The target is a glutaredoxin family protein from the Asgard group, or possibly one domain of it: MHENLDFVKEDGEKNPCDIQVYALSTCGFCKRGLDFLRNNKITFRYIYVDQLKPDQRMKIKRDLRDKFEERLGFPFVVIDGGDKVLVGFTENKWKVAFLEA

The starting antibody Fv, with heavy (HC) and light (LC) chains each numbered sequentially, is: VH: EVQLQESGPSLVKPSQTLSLTCSVTGVSINSHHKNWIRKFPGNKFEYMGYIRSWGEAYYNPSLKSRISFTRDTSKNQFYLKLNSVTTEDTATYYCAILKLGIWGAGTTVTVSS VL: DVVMTQSPVSLPVSLGDQASISCRSSQSLEDEDFPIELHWFLQKPGQSPKLLIYKVSNRASGVPDRFSGSGSGTDFTFKISRVEAEDLGVYFCFQKSHNPYTFGGGTKLEIK

Predicted structure:
Amino acid sequence: MHENLDFVKEDGEKNPCDIQVYALSTCGFCKRGLDFLRNNKITFRYIYVDQLKPDQRMKIKRDLRDKFEERLGFPFVVIDGGDKVLVGFTENKWKVAFLEA
Amino acid sequence: EVQLQESGPSLVKPSQTLSLTCSVTGVSINSHHKNWIRKFPGNKFEYMGYIRSWGEAYYNPSLKSRISFTRDTSKNQFYLKLNSVTTEDTATYYCAILKLGIWGAGTTVTVSS
Amino acid sequence: DVVMTQSPVSLPVSLGDQASISCRSSQSLEDEDFPIELHWFLQKPGQSPKLLIYKVSNRASGVPDRFSGSGSGTDFTFKISRVEAEDLGVYFCFQKSHNPYTFGGGTKLEIK
């Protein structure tokens, strides 16, 4: 999703699923989520939405809400191209999604 | 063409569990939120909740202690269970894909001894 | 819960009249980033609900232009410019801006 944007890829030892993280660069929960993936050596890609131009940021927010019918919260994680999403960092939910699959 | 059809019992006794099925055609159960809504006598609608395309559910807090949603992806169906019914649960029950503006025809359930 | 209040409860009209239905919410439905999720649908006797207006003012596919919607904040209006016999039934407003989603109490459009 949004494949024309410059997502930053971080390679890990595990690749359980395709993980796209939409984050804010100033958000503590986003830092915790990204660090969770790093510490568990999981491959993912991320983008800081707050560092994009306002029009791009708004379009991304609208696209995510329209496709997934979820209220936005960050980090917003799209799994396997949209098969599932996670809204916000909840360690137990992220363990189930990425470590227990 | 996307279509939804409710099925289940038309009569349920008080204190029992109401179980309903929604059959989906024309779109995968793995897309869009799937909704349950009921209409009481007197034209009053109540939103019951939705099941997400990946199986997690949101329930109206008014029903949360009694209600559950599940799905069967191989049958392209999703389900409603409402526990401990009373006569106040008598209603027409609808499944819907609200994002698409598509509702089933509804199924009337009477809770009576 | 957001309470949706419709008025009138019953709206008797002659064919060809204008009809106007009010819907008010107990909380603002405004959002800085997203369109207001206030919708209008009709249920004709013996039929499933049919979406007419979505996101305040947008006509659903196949809906005649005699149907319109407007409003903002907490106050919303649905109008029929020229009532036809096929328009009879009960009209509902419906909000998806706040969980749980809530409905208006309905307005029965009927012929005098």
């Amino acid at each position: 999703m949004h494949e024309n944007l410059d997502f930053v890829k971080e390679d890990g030892e595990k690749n359980p699923c395709d993980i796209q993280v939409y984050a804010l660069s100033t958000c503590g929960f986003c830092k915790r989520g990204l660090d969770f993936l790093r510490n568990n050596k999981i491959t993912f890609r991320y983008i800081y939405v707050d560092q994009l131009k306002p029009d791009q940021r708004m379009k991304i927010k609208r696209d995510l809400r329209d496709k997934f019918e979820e209220r936005l919260g960050f980090p917003f994680v799209v799994i396997d191209g949209g098969d599932k999403v996670l809204v916000g960092f909840t360690e137990n939910k992220w363990k189930v999604a990425f470590l227990e699959a | 063409e996307v279509q939804l059809q409710e099925s289940g019992p038309s009569l349920v006794k008080p204190s029992q569990t109401l179980s309903l099925t929604c059959s989906v055609t024309g779109v995968s159960i793995n897309s869009h939120h799937k909704n349950w809504i009921r209409k009481f006598p007197g034209n009053k609608f109540e939103y019951m909740g939705y099941i997400r395309s990946w199986g997690e559910a949101y329930y109206n807090p008014s029903l949360k202690s009694r209600i559950s949603f599940t799905r069967d992806t191989s049958k392209n169906q999703f389900y409603l269970k409402l526990n401990s019914v009373t006569t106040e649960d008598t209603a027409t029950y609808y499944c819907a894909i609200l994002k698409l503006g598509i509702w089933g025809a509804g199924t009337t359930v009477t809770v009576s001894s | 819960d957001v309470v949706m209040t419709q008025s009138p409860v019953s709206l008797p009209v002659s064919l060809g009249d204008q009809a106007s239905i009010s819907c008010r919410s107990s909380q603002s439905l405004e959002d800085e980033d997203f369109p207001i999720e206030l919708h209008w649908f009709l249920q004709k006797p013996g039929q499933s609900p049919k979406l007419l207006i979505y996101k305040v003012s947008n006509r659903a596919s196949g809906v005649p232009d005699r149907f319109s919607g407007s409003g903002s904040g907490t106050d919303f209006t649905f109008k029929i410019s020229r009532v036809e016999a096929e328009d009879l039934g009960v009209y509902f407003c419906f909000q998806k801006s706040h969980n749980p989603y809530t409905f208006g109490g309905g307005t029965k459009l009927e012929i005098k």

Every structure and every effect on binding here is a computational prediction, not a measurement.

How would binding shift if the first trial brought in HC S53E, HC E56H and LC N99A? It would probably weaken sharply. HC S53 only grazes the target's D83, LC N99 grazes its R71, and HC E56 has no lasting contact. The variant cannot be placed reliably, and these sparse contacts do not explain why.

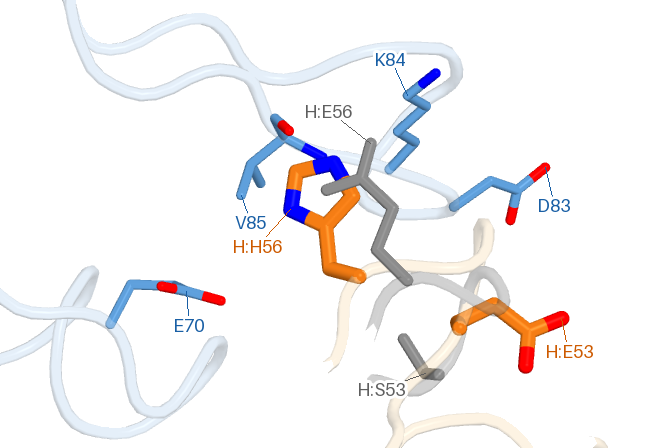
HC E56H and S53E overlaid on the earlier pose near target E70, D83, K84 and V85, with old side chains gray, new ones orange and target residues blue. In every panel, a dashed line is a polar contact in that particular model; the discussion ignores those that don't recur across predictions.

What impact does HC H33Y have on binding strength? Predicted strength falls steeply. H33, in CDR-H1, hydrogen-bonds to the backbone of target F68, rests against target E69 and bonds to it through its own backbone. With tyrosine, no dependable pose emerges, suggesting that the longer ring cannot reproduce histidine's close polar fit.

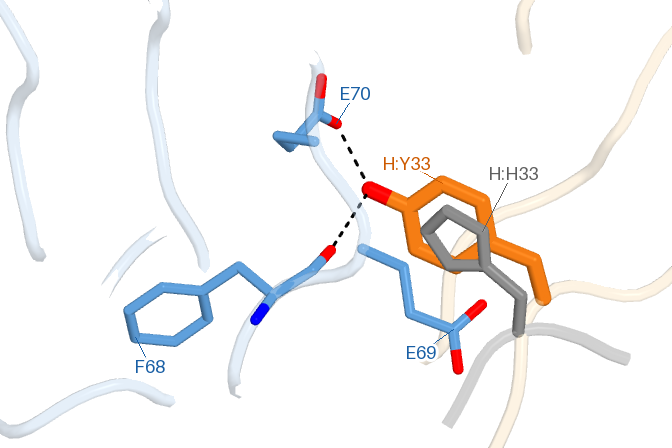
HC H33Y beside target F68, E69 and E70.

Does combining HC K99Y, LC S97H and LC N99S improve, impair or maintain binding? It likely impairs it. Tyrosine still lies against target D66 and E69 but loses the salt bridge and hydrogen bond that K99, in CDR-H3, makes to D66. Both LC positions let go of target R71. A new salt bridge from LC K96 to target E69 apparently cannot compensate.

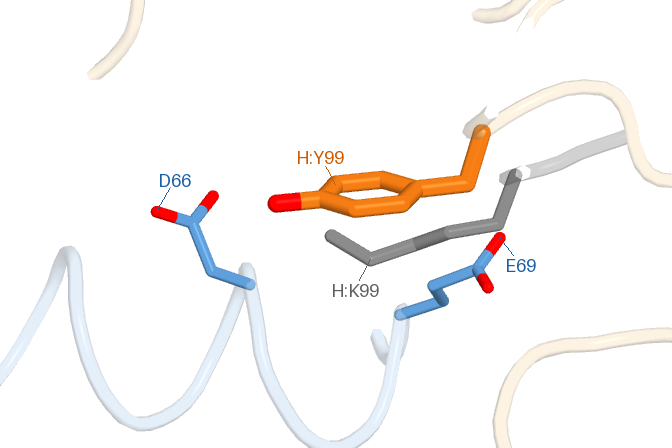
HC K99Y beside target D66 and E69.

How would HC W54R, HC K99R and LC F34Y alter the interaction? They are predicted to weaken it greatly. HC W54, in CDR-H2, covers target E70, K84 and V85, while LC F34, in CDR-L1, nestles among target K61, R62, R65 and L72. No credible pose remains. Making these contacts more polar may be costly, though the lysine swap could also contribute.

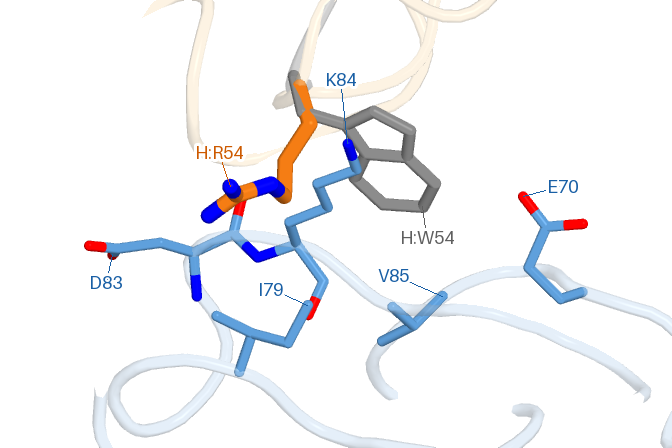
HC W54R overlaid on the earlier pose near target E70, I79, D83, K84 and V85.

How would binding shift with HC H33R, LC D31S and LC S97R? It would probably become much weaker. The changes replace the histidine at target F68 and E69, an aspartate brushing target R65, and a serine whose backbone bonds to target R71. The variant's placement is uncertain. Losing histidine could suffice, and extra positive charge near the target's arginines may also hurt.

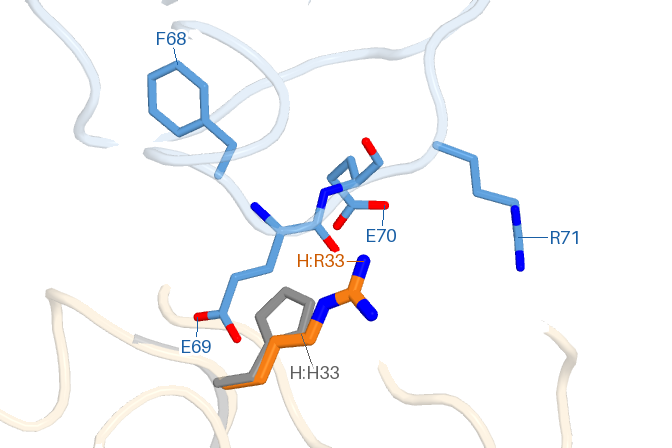
HC H33R overlaid on the earlier pose near target F68, E69, E70 and R71.

What is the impact of HC K99R alone? Predicted binding strength decreases. Arginine keeps the hydrogen bond to target D66's backbone and the contact with D66 and E69, but loses the salt bridge. LC D33 also drops its backbone bond to target R62. Charge alone seems insufficient, and lysine's compact tip may fit better.

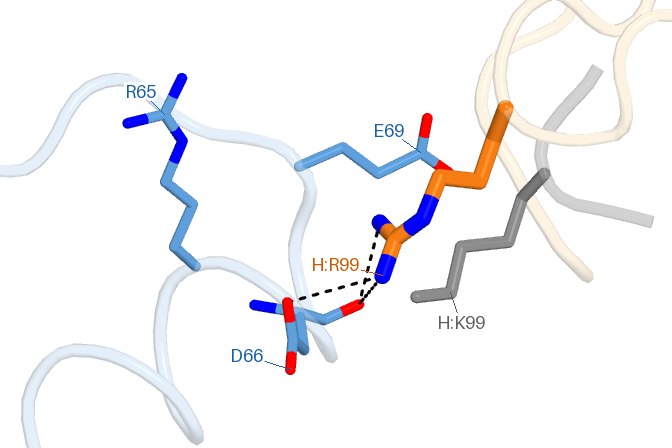
HC K99R beside target R65, D66 and E69.

Does LC S97L improve, impair or maintain binding? It likely improves it, and this design becomes the incumbent. The CDR-L3 position trades its backbone bond to target R71 for light contact with R65 and R71, while LC D31 gains a salt bridge to target R65. Leucine may suit the nonpolar stems of these arginines, or help indirectly by settling the neighboring loop.

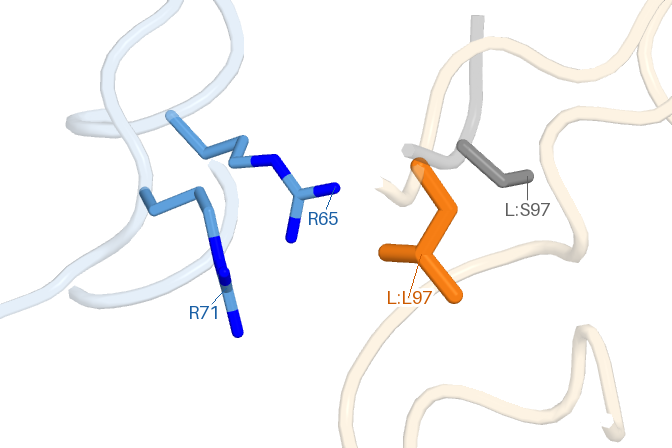
LC S97L beside target R65 and R71.

How would HC R52N affect the incumbent's interaction with the target? It would probably weaken it severely. R52, in CDR-H2, lies along target E70 and forms a salt bridge with it. Asparagine is shorter and neutral, and the complex can no longer be modelled with confidence, suggesting that this charge pair is an anchor.

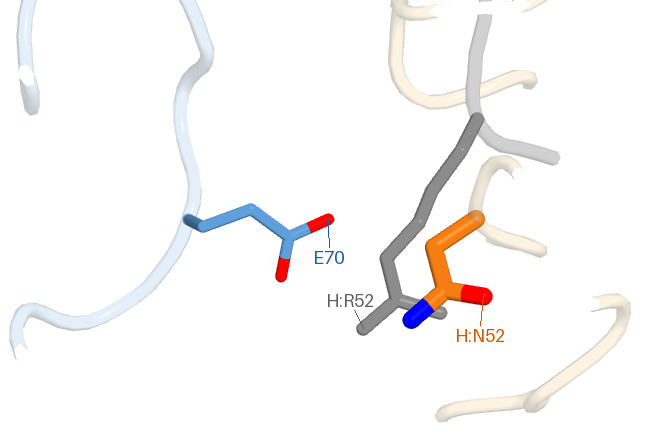
HC R52N beside target E70.

How would binding shift if the incumbent took on HC W54G, HC K99Y and LC F34E? It would likely weaken drastically, with no trustworthy pose. Glycine removes the ring covering target E70, K84 and V85, tyrosine removes the charge paired with target D66, and glutamate puts a charge near target L72. Any of these could be responsible.

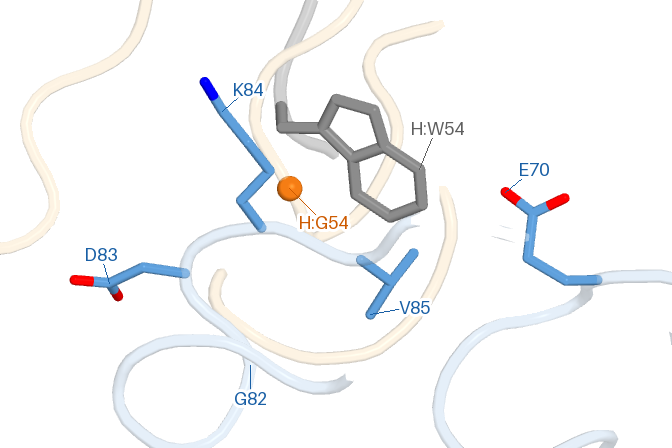
HC W54G beside target E70, G82, D83, K84 and V85.

What impact do HC H33W, W54R and K99R have together? Predicted binding strength drops heavily, and the pose is again unreliable. H33, which in the incumbent also bonds to target E70, gives way to a much bulkier ring. Arginine at 54 may clash in charge with target K84, and K99R is already unfavorable alone.

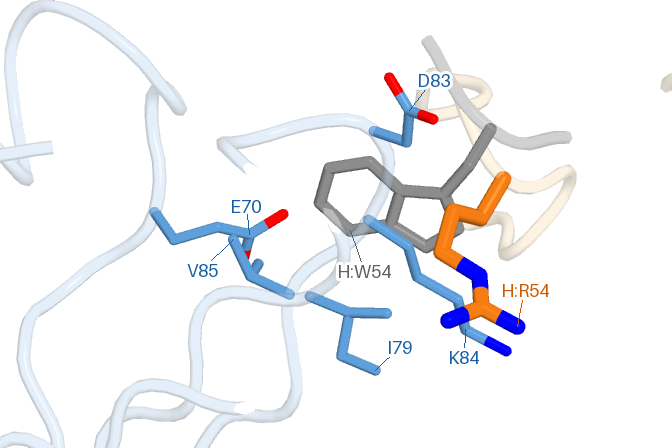
HC W54R overlaid on the earlier pose, with target E70, I79, D83, K84 and V85 drawn.

Does LC D31N improve, impair or maintain binding? It likely impairs it. The salt bridge to target R65 fades to a glancing contact, and HC W54 slips off target E70, although LC L97 gains a backbone bond to target R71. Since asparagine is nearly aspartate's shape, the negative charge is probably what matters.

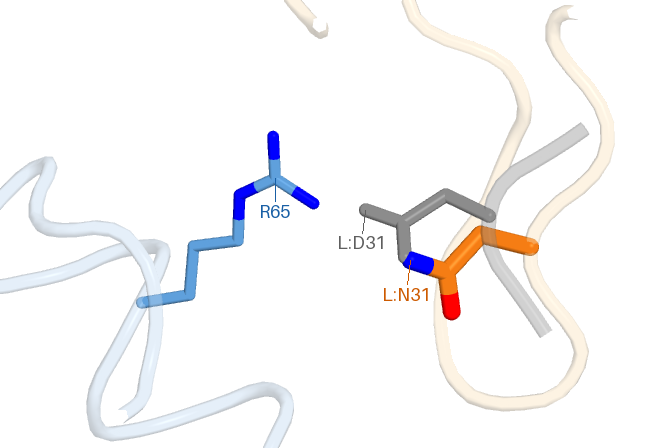
LC D31N beside target R65.

How would LC L97N alter the interaction? It is expected to weaken it. Asparagine restores the backbone bond to target R71 that serine made, but LC F34 loses contact with target K61 and R62, and LC D33's backbone bond moves from target R62 to R65. Leucine's value may lie in supporting the placement of CDR-L1.

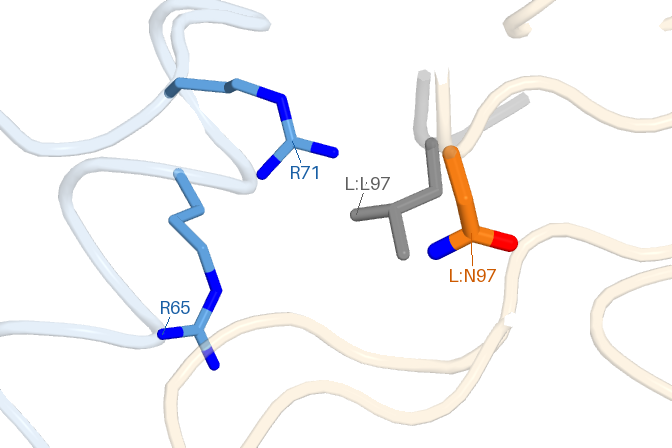
LC L97N beside target R65 and R71.

How would binding shift with LC F34L? It would probably strengthen, making this the new incumbent. Leucine touches the same target residues as phenylalanine: K61, R62, R65 and L72. Nearby, LC E32 gains a salt bridge to target K61, and LC D33 gains one to target R57 and leans against K61, though HC W54 loses contact with target E70. The smaller hydrophobic side chain plausibly lets the acidic loop settle closer to the target's basic helix.

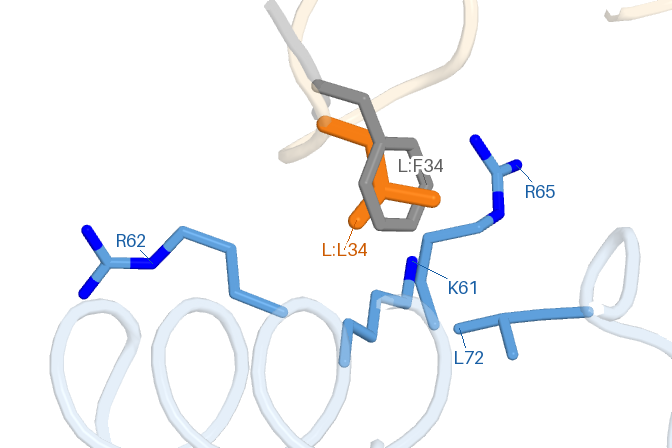
LC F34L among target K61, R62, R65 and L72.

What is the impact of LC D31L, L34N and H98Y? Predicted binding strength decreases. Position 31 gives up its salt bridge to target R65 and position 98 its hydrogen bond to target R71, both now simply resting against R71. N34 bonds to target L72's backbone but leaves K61, R62 and R65. The salt bridges from LC E32 to target K61 and LC D33 to target R57 also vanish, apparently outweighing new bonds from HC H32 and H33.

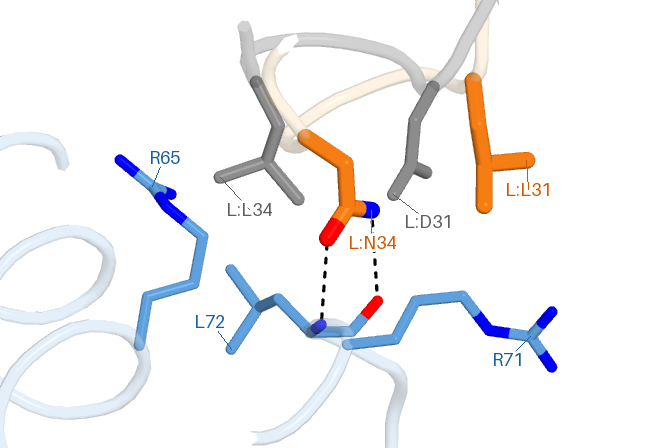
LC L34N and D31L near target R65, R71 and L72, with the old binder overlaid on the new pose.

Do HC S53Y, LC D31E and LC P35Q improve, impair or maintain binding? They likely improve it, and all three pass into the incumbent. Two positions without stable contacts now engage: HC Y53 meets target F68 and bonds to G82's backbone, while LC Q35 lies against target R62 and bonds through its backbone to R65. LC E31 stays acidic but pairs with target R71 instead of R65. HC H32 and H33 add bonds, while LC E32 loses its salt bridge and LC H98 its hydrogen bond. The broader interface may explain the gain, but no single change can be credited.

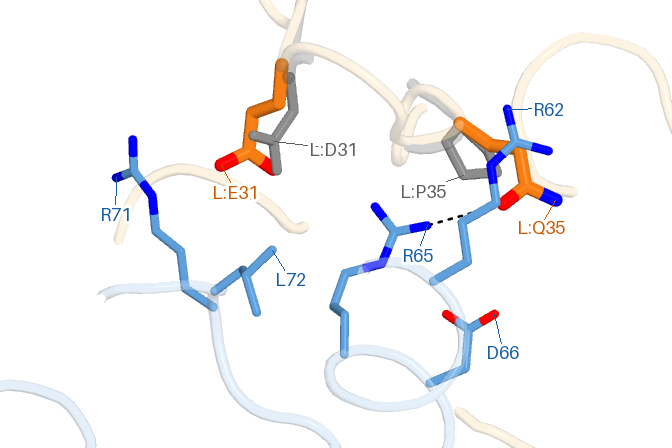
LC P35Q and D31E near target R62, R65, D66, R71 and L72.

How would LC L34E, Q35W and E37N alter the interaction? They would probably weaken it. E34 merely brushes target R62, abandoning leucine's snug site, and N37 loses glutamate's salt bridge to target R65. W35 spreads over target R62, R65 and D66 but lacks the backbone bond. Other CDR-L1 acids gain salt bridges while the one to target R57 breaks, so added charge pairs seem a poor substitute for the original fit.

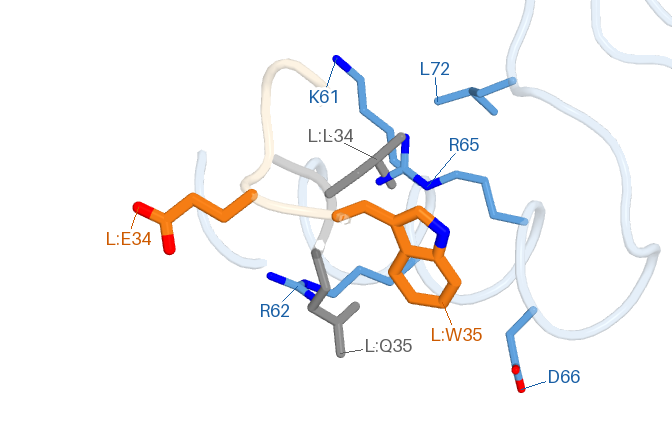
LC Q35W and L34E near target K61, R62, R65, D66 and L72.

How would binding shift with HC H33N, HC R52N and LC K55W? It would likely weaken greatly. N33 holds on to target E69 but loses histidine's bonds to F68 and E70. N52 offers target E70 a hydrogen bond in place of a salt bridge. In CDR-L2, W55 removes lysine's repulsion with target R65 but also its salt bridge to D66. The drop is consistent with R52N's effect alone.

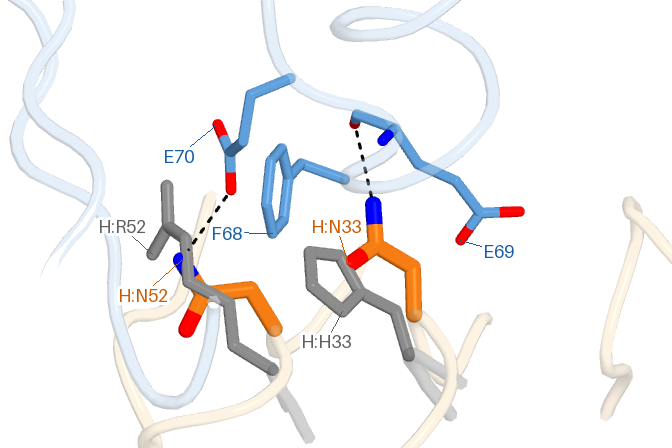
HC H33N and R52N beside target F68, E69 and E70.

The best design overall, predicted to bind far better than the start and with a confidently modelled interface, carries HC S53Y and LC D31E, F34L, P35Q and S97L: VH: EVQLQESGPSLVKPSQTLSLTCSVTGVSINSHHKNWIRKFPGNKFEYMGYIRYWGEAYYNPSLKSRISFTRDTSKNQFYLKLNSVTTEDTATYYCAILKLGIWGAGTTVTVSS VL: DVVMTQSPVSLPVSLGDQASISCRSSQSLEEEDLQIELHWFLQKPGQSPKLLIYKVSNRASGVPDRFSGSGSGTDFTFKISRVEAEDLGVYFCFQKLHNPYTFGGGTKLEIK

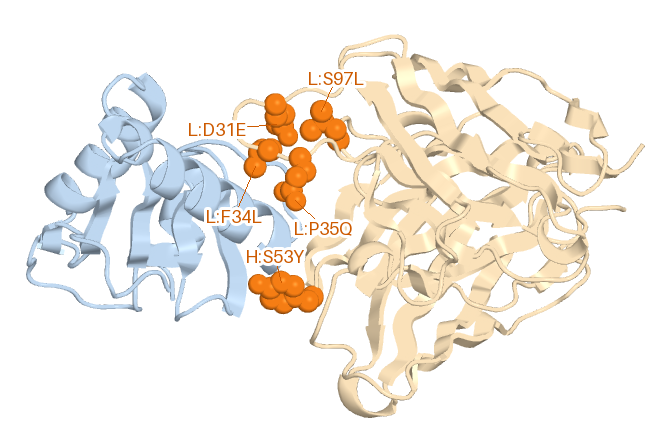
The final complex, with target pale blue, binder pale orange and side chains that differ from the start as orange spheres.

What, then, does this target want? At its acidic D66, E69 and E70, the predictions favor histidine at HC 33, arginine at HC 52 and lysine at HC 99, although that lysine ends with a hydrogen bond to D66's backbone rather than a salt bridge. Aromatics at HC 53 and 54 cover target F68, K84 and V85, though neither is tested alone.

At the target's basic R57, K61, R62, R65 and R71, the predictions favor an acidic CDR-L1, with negative charges at LC 31, 33 and 37, alongside leucines at LC 34 and 97. Glutamine at LC 35 adds contact as part of a favorable combination.

The predictions argue against bulkier rings at HC 33, neutralizing HC 52 or LC 31, and even the conservative swap to arginine at HC 99. Small polar residues at LC 97 fare worse than leucine, and every combination that makes LC 34 more polar or removes HC W54 also loses ground.